The target is a bacterial rubrerythrin diiron-binding domain-containing protein.

Target sequence: MPMAVNVKTGETILNAIKAEMEGRDFYLAAAQKVRNPLVRRRLLGLADDEMEHRNTLSRLYWAQTGMEPGEAKSENREGVDPDVARMSMENILLLAMENEKNAAKVYDEMAGKADDARARGFLEYLADMERGHYEILSNELDLIKSRPGWENQEIEN

Starting minibinder sequence: MNRWERRFESLSEEERRIALELAEDTLREIFPPVAPEPDDALALFSRSEIRSLSAHLYKRYAAAQAR

Folding the sequences together gives this model.
Amino acid sequence: MPMAVNVKTGETILNAIKAEMEGRDFYLAAAQKVRNPLVRRRLLGLADDEMEHRNTLSRLYWAQTGMEPGEAKSENREGVDPDVARMSMENILLLAMENEKNAAKVYDEMAGKADDARARGFLEYLADMERGHYEILSNELDLIKSRPGWENQEIEN
Amino acid sequence: MNRWERRFESLSEEERRIALELAEDTLREIFPPVAPEPDDALALFSRSEIRSLSAHLYKRYAAAQAR
Repeated sequence: MPMAVNVKTGETILNAIKAEMEGRDFYLAAAQKVRNPLVRRRLLGLADDEMEHRNTLSRLYWAQTGMEPGEAKSENREGVDPDVARMSMENILLLAMENEKNAAKVYDEMAGKADDARARGFLEYLADMERGHYEILSNELDLIKSRPGWENQEIEN
Repeated sequence: MNRWERRFESLSEEERRIALELAEDTLREIFPPVAPEPDDALALFSRSEIRSLSAHLYKRYAAAQAR
């Protein structure tokens, strides 16, 4: 091995896992707040994607360290939730967009540190998936701003 | 279905074969078999995930070949 060993990779992956879990919970809470089934379906789809990314990162962490990323399921118990119920949908979407942008940066940074071209390609793929999430949220934000109440517009039948 | 899985469906049979090979090579390099994990890295991922990754890797590959 060269003298320069990347000692921060495990910590970076763990932070990304936590962010994906928080994002999933955030999207689930946001989906409960809306009555428009199209908006709700999009938010639930994002929550599913976050769980998939969390699982992928857990596999990556194990591949890199030989360890599981942790089992602190009780650290974010009831009573320590994002305050989604008090947020406007506009602010919810803006916060989610910032989080997705930061997630893409994390994956790009990890890719920049990867020595293997295949690992770099995989991490760039993850970064691109997060940018796709940003675009979905940006489009929804545009709809809500141009059509007040869109997130609660119900579909008959 | 995400944009990469849709792109995978738009690929020709030959392009799909190349894309899937790229994804398989990538996943097997990153996730080598280690007990007690499954013997094959591909078993860790859904068909949708593999197709999505395949299309993304193929786009990069095709761009590099065009240079």

Every structure and effect reported here comes from computational prediction rather than measurement.

Incorporating H56F into the starting design is predicted to boost affinity. In the binder's fourth helix, His56 lies against Glu124, Tyr125 and Asp128 of the target, and Phe56 keeps the same partners, although binder Leu57 loses contact with target Gly121. The gain may reflect a nonpolar ring that suits the tyrosine better and sheds water more easily than histidine. This variant becomes the baseline, the design on which further changes are made.

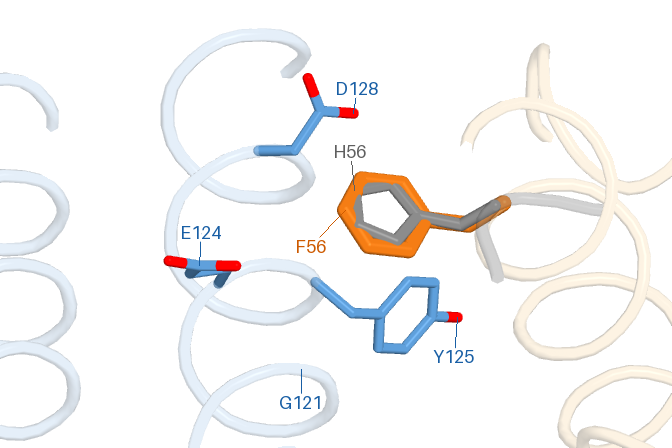
H56F, with the old side chain in gray, the new one in orange, and target Gly121, Glu124, Tyr125 and Asp128 in blue. Here and below, any dashes link polar atoms that lie close in one sampled model; the description keeps to bonds found in a majority of the models.

Introduced into the binder's second helix, E29V and V34L give an improved predicted affinity. Glu29 forms a salt bridge with target Arg118 but also sits near the negative charge of target Asp116. Val29 still rests against the arginine, so relief from repulsion may outweigh the lost bridge. Leu34, like the smaller valine, meets target Trp62. Neither change can be credited alone, and both enter the baseline.

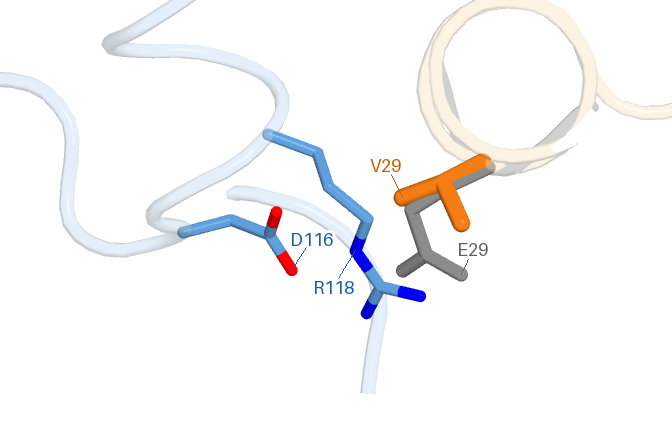
E29V beside target Asp116 and Arg118.

For E49Q with L53F, both in the fourth helix, the computed affinity marks a decline from the baseline. Gln49 stays against target Glu52 while removing a pairing of like charges, which ought to be favorable. Phe53 retains the leucine's partners, target Phe122 and Tyr125, but its bulk may fit them less well. Binder Ile30 gains a contact with target Arg118, yet the pair is set aside.

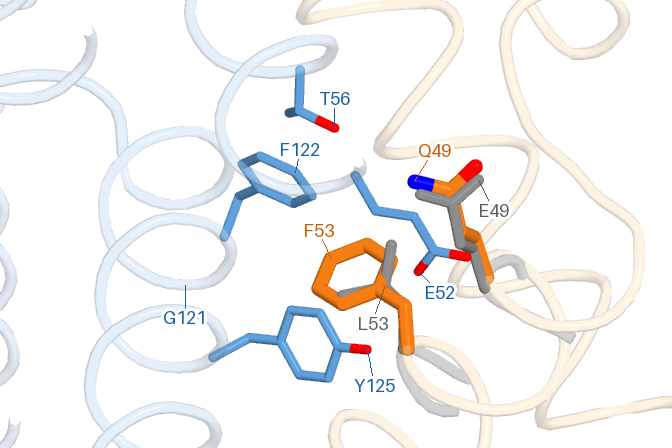
E49Q and L53F with target Glu52, Thr56, Phe122 and Tyr125.

In terms of predicted binding, L53F alone is a step backward from the baseline. The ring again meets target Phe122 and Tyr125, and binder Ile30 again reaches target Arg118, but binder Ser52 no longer nestles against that tyrosine. Leucine appears to fit this aromatic patch better than a rigid ring, which could also account for the preceding decline. Leu53 is retained.

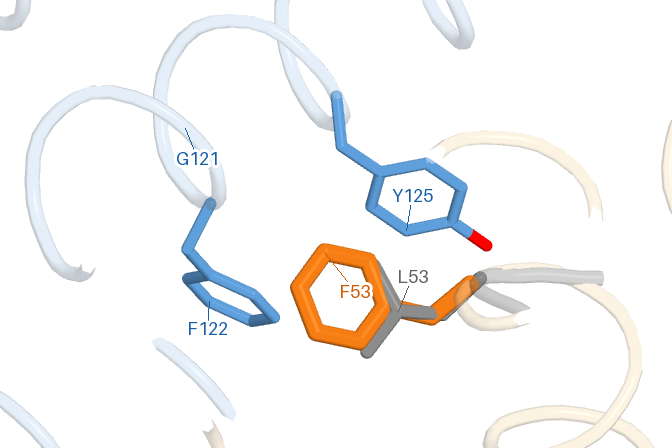
L53F next to target Gly121, Phe122 and Tyr125.

The binder bearing P32A and E49Q is expected to engage the target more tightly than the baseline does. With Leu53 in place, Gln49 now forms hydrogen bonds to target Glu52 and Thr56, its amide offering donors that glutamate lacks. Position 32, in the second helix, has no lasting target contact as either residue, but neighboring Pro33 and Leu34 both gain contact with target Ala63, perhaps because removing a proline lets the helix adjust. Either change could contribute, and both are carried forward.

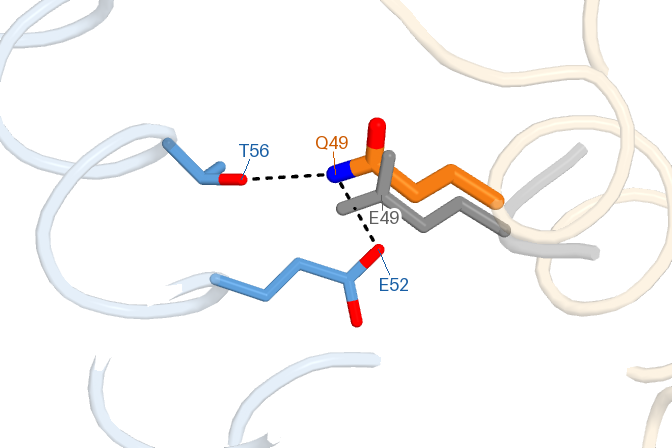
E49Q beside target Glu52 and Thr56.

Incorporating L53Q and F56I is predicted to reduce affinity sharply. In the baseline, Leu53 and Phe56 both lean on target Tyr125. The variant cannot be placed reliably on the target, so its contacts are unknown. A polar amide at 53 and the loss of the ring at 56 could each weaken this hydrophobic cluster, and neither is kept.

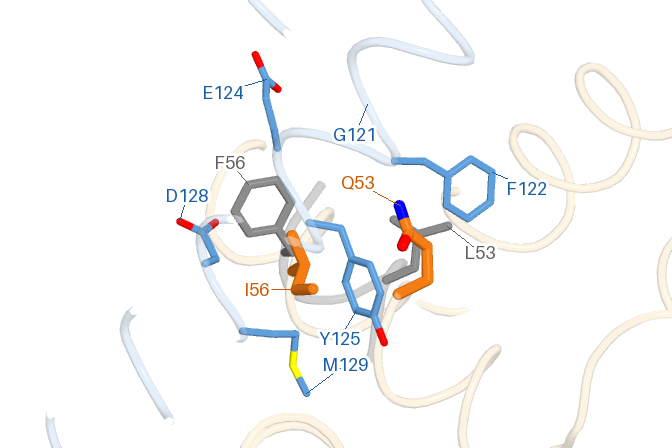
L53Q and F56I with target Phe122, Glu124, Tyr125 and Asp128.

Introduced together, F45L and L53K give a severely compromised affinity in the prediction. Phe45, in a binder loop, only grazes target Thr56 and Arg59, whereas Leu53 sits against target Phe122 and Tyr125. No dependable binding arrangement emerges. The cost of burying a lysine charge is a plausible cause, though the loop change may share the blame. The baseline stands.

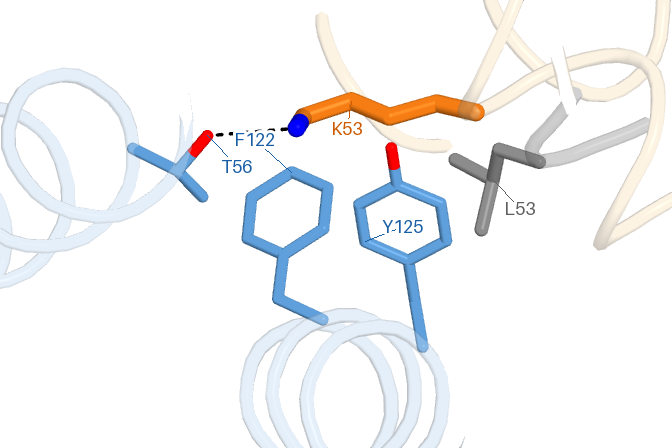
L53K with target Thr56, Phe122 and Tyr125.

For P33M with F45T, the modelled affinity shows a steep decline from the baseline. Met33 gives up the proline's contact with target Ala63, and Thr45 makes no persistent contact. The losses spread along the binder's second helix: Leu27 and Phe31 leave target Phe122, and Leu34 leaves target Ala63. This suggests that Pro33, Phe45 or both help hold the binder in shape, and both are retained.

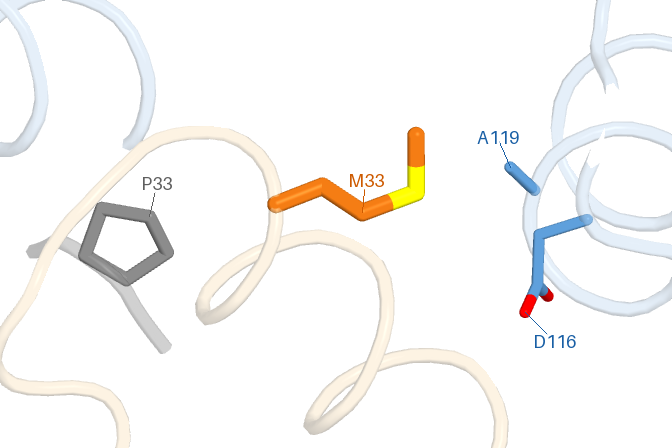
P33M with target Asp116 and Ala119, the old binder superimposed on the new pose.

In terms of expected binding, T26E with F31H is a long step backward. In the baseline's second helix, Thr26 touches target Arg118 and Phe122, while Phe31 spans target Arg59, Leu60 and Phe122. The variant's placement is too uncertain to interpret. Although glutamate could in principle pair with the arginine, both changes bring greater polarity to a largely nonpolar patch, which may explain the loss. Both are discarded.

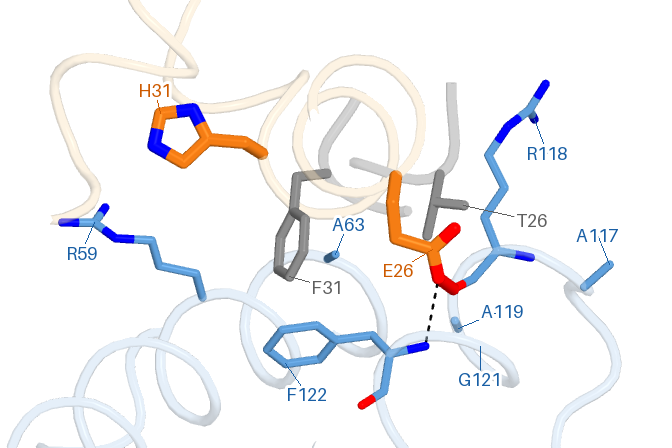
T26E and F31H with target Arg59, Ala63, Arg118 and Phe122.

The binder bearing W4Y and F31A is predicted to engage the target far less tightly than the baseline does. Tyr4, in the first helix, preserves the tryptophan's hydrogen bond and packing with target Asp128. Ala31, however, loses the ring's contacts with target Arg59, Leu60 and Phe122, and binder Gln49 loses its hydrogen bond to target Glu52. The missing ring is the likelier cause, although it is not tested alone. Neither change is adopted.

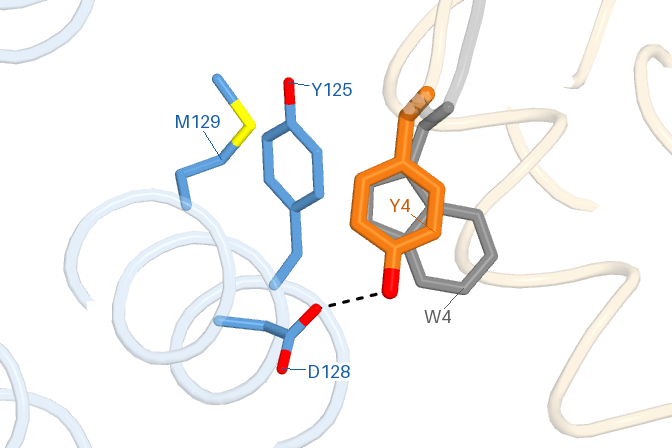
W4Y near target Tyr125, Asp128 and Met129.

Incorporating I30Y and L34Y is expected to reduce affinity greatly. Tyr30 keeps the isoleucine's contacts with target Ala119 and Phe122 but trades Arg118 for Leu60, while Tyr34 stays on target Trp62 and Ala63 and leaves Arg59. Binder Pro33 also parts from target Ala63, and the hydrogen bond from binder Gln49 to target Glu52 disappears. Two large rings may displace the second helix, and the aliphatic residues remain in the baseline.

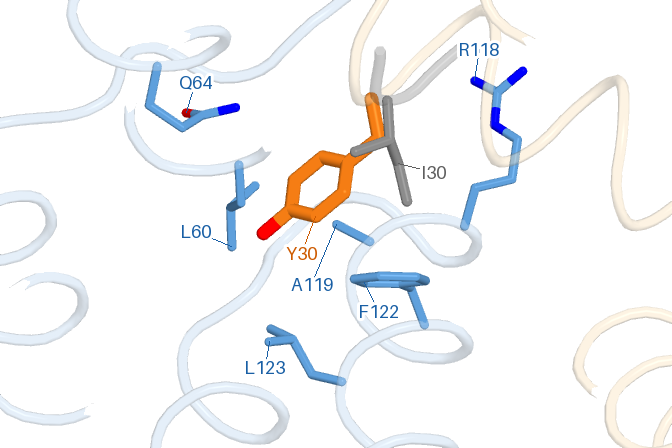
I30Y among target Leu60, Arg118, Ala119 and Phe122.

Introduced into the binder, R3N and P33F give a lower computed affinity. Asn3, in the first helix, lacks the charge that lets arginine form a salt bridge with target Asp128. Phe33 touches target Pro2 instead of Ala63 and removes the proline's backbone constraint. Either loss could matter, and the variant is dropped.

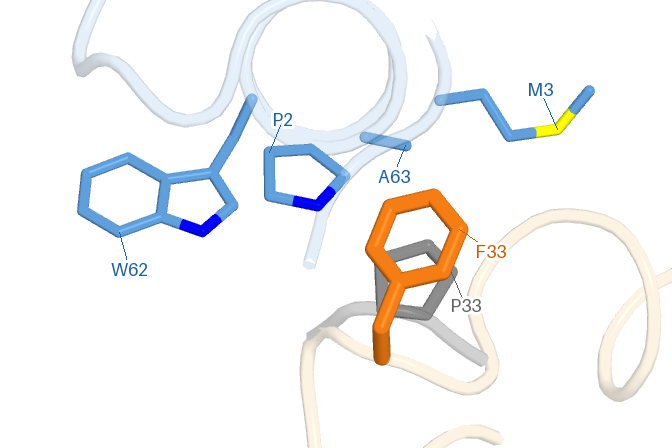
P33F with target Pro2, Met3, Trp62 and Ala63.

For D25E with I30S, the predicted affinity falls below the baseline. Asp25, in the second helix, forms a salt bridge with target Arg118, which the longer Glu25 merely brushes. Ser30 only skims target Arg118, Ala119 and Phe122, where isoleucine fits closely. A new contact between binder Val29 and target Asp116 apparently cannot offset the weaker charge pairing and hydrophobic cover, so the baseline is unchanged.

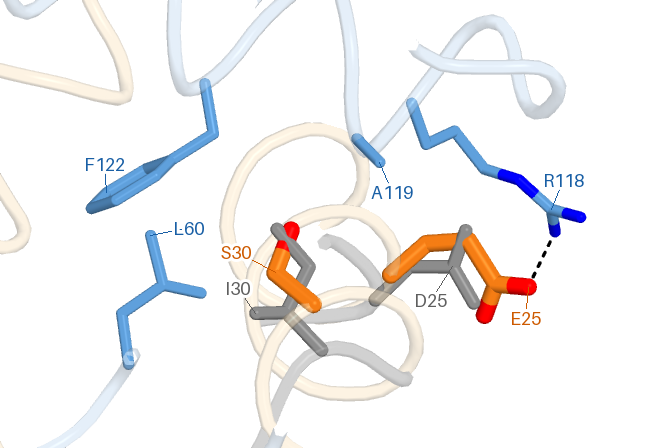
D25E and I30S with target Leu60, Arg118, Ala119 and Phe122.

In terms of modelled binding, L53E with F56V is a major setback. The prediction offers no trustworthy complex from which to read contacts. Glutamate would put a charge where leucine covers target Phe122 and Tyr125, and valine would offer less surface than phenylalanine to target Glu124, Tyr125 and Asp128. The result fits a need for nonpolar cover here, and neither change is kept.

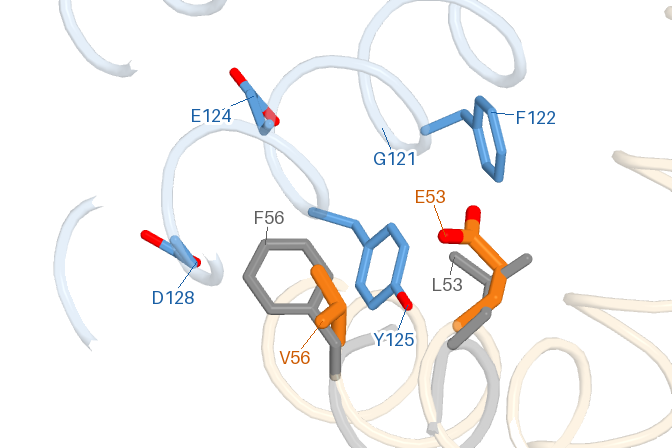
L53E and F56V with target Phe122, Glu124, Tyr125 and Asp128.

The binder bearing R3Y and V29A is computed to engage the target about as tightly as the baseline does. Tyr3 forfeits the salt bridge to target Asp128, while Ala29 maintains the valine's contact with target Arg118. Unless the changes offset each other, the bridge is dispensable and position 29 needs little bulk. This also points toward P33F as the costlier partner of R3N. With no gain, the baseline stays.

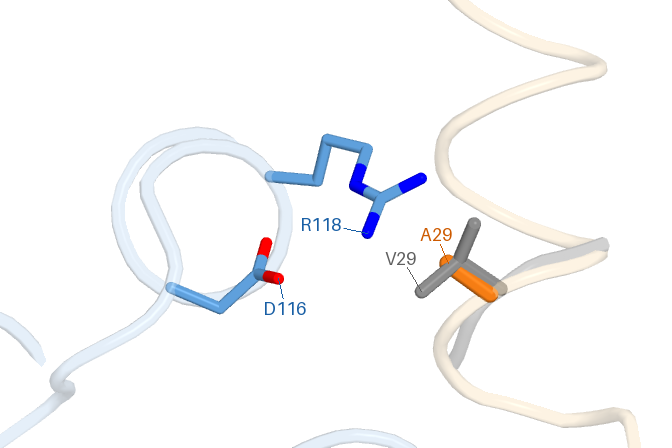
V29A beside target Asp116 and Arg118.

Incorporating L44N and R60W is predicted to reduce affinity. Leu44, in the third helix, lies against target Arg59 and hydrogen-bonds to it through the backbone; Asn44 keeps the contact but not the bond. In the fourth helix, Trp60 loses the arginine's salt bridge to target Glu124 and finds no stable partner. Either missing polar link could explain the decline, and both changes are rejected.

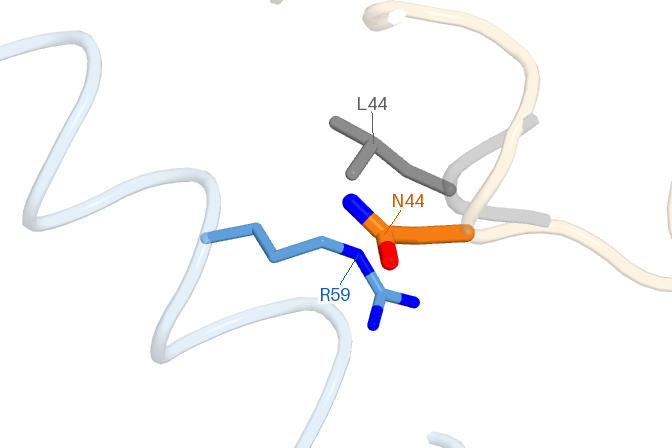
L44N beside target Arg59.

Introduced as a pair, L34F and F56R give a heavily compromised predicted affinity. The variant has no reliably defined position on the target. Arg56 might seem suited to target Glu124 and Asp128, but it replaces the ring lying against Tyr125, while Phe34 may crowd the leucine's site at target Arg59, Trp62 and Ala63. These possibilities cannot be separated, and the baseline is retained.

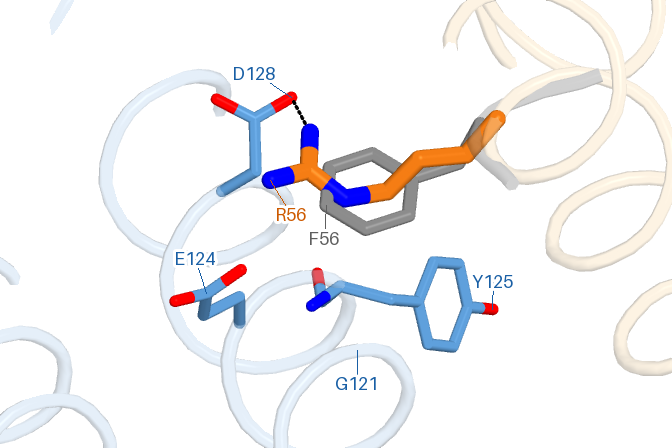
F56R with target Gly121, Glu124, Tyr125 and Asp128.

For V29I with F45W, the computed affinity shows no real departure from the baseline. Ile29 meets target Arg118 as valine does, consistent with a tolerant position. Trp45 settles against target Thr56 and Arg59, which phenylalanine scarcely reaches, and the contacts do not explain why this brings no benefit. Neither change is carried forward.

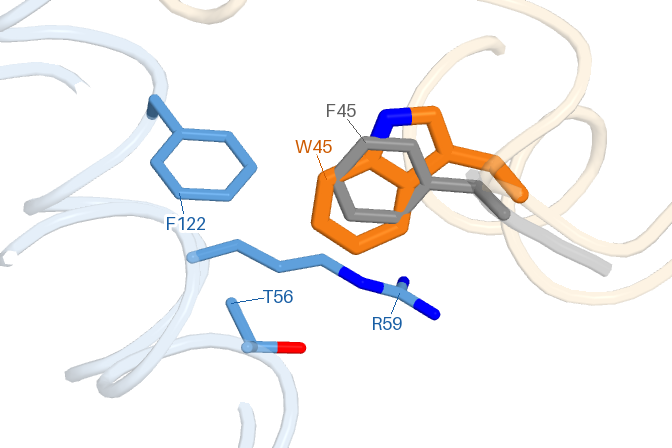
F45W near target Thr56, Arg59 and Phe122.

In terms of predicted binding, R3H with L44R is a step backward from the baseline. His3 replaces the salt bridge to target Asp128 with a glancing contact. Arg44 preserves the backbone hydrogen bond and packing with target Arg59 but brings two positive charges together, and binder Gln49 sits less closely against target Glu52. Since the variant containing R3Y tolerates loss of the bridge, repulsion at position 44 is the more plausible cause. The pair is not kept.

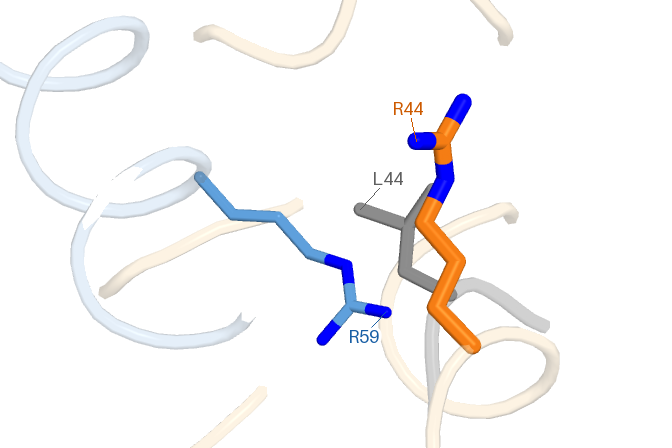
L44R beside target Arg59.

The best design overall therefore carries E29V, P32A, V34L, E49Q and H56F. It is predicted to bind far better than the starting design, and its interface is modelled with confidence.

Final sequence: MNRWERRFESLSEEERRIALELAEDTLRVIFAPLAPEPDDALALFSRSQIRSLSAFLYKRYAAAQAR

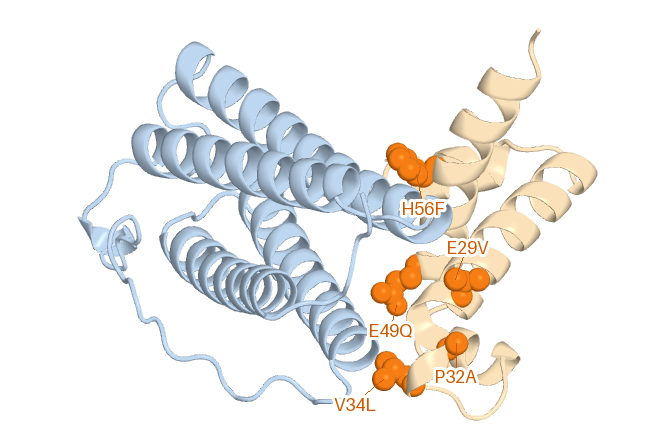
The final complex, with the target in pale blue, the binder in pale orange, and side chains that differ from the start as orange spheres.

The predictions favor a binder that covers target Phe122 and Tyr125 with well-fitted nonpolar side chains. On the binder's fourth helix, this means leucine at 53 and phenylalanine at 56, the two preferences supported by single changes. On the second helix, paired changes point to Ile30 and Phe31 against target Phe122, with Pro33 and Leu34 beside target Ala63 and alanine accepted at 32.

Around this core, the favored design has a neutral hydrogen-bonding Gln49 facing target Glu52 and Thr56, an uncharged Leu44 at target Arg59, and salt bridges from binder Asp25 and Arg60 to target Arg118 and Glu124, respectively. Binder position 29 accepts alanine, valine or isoleucine, position 45 accepts phenylalanine or tryptophan, and the salt bridge from Arg3 appears optional. The predictions disfavor variants that put polar or charged residues into the core, shrink the side chains at 30, 31 or 56, add rings at 30, 34 or 53, replace Pro33, or set like charges side by side across the interface.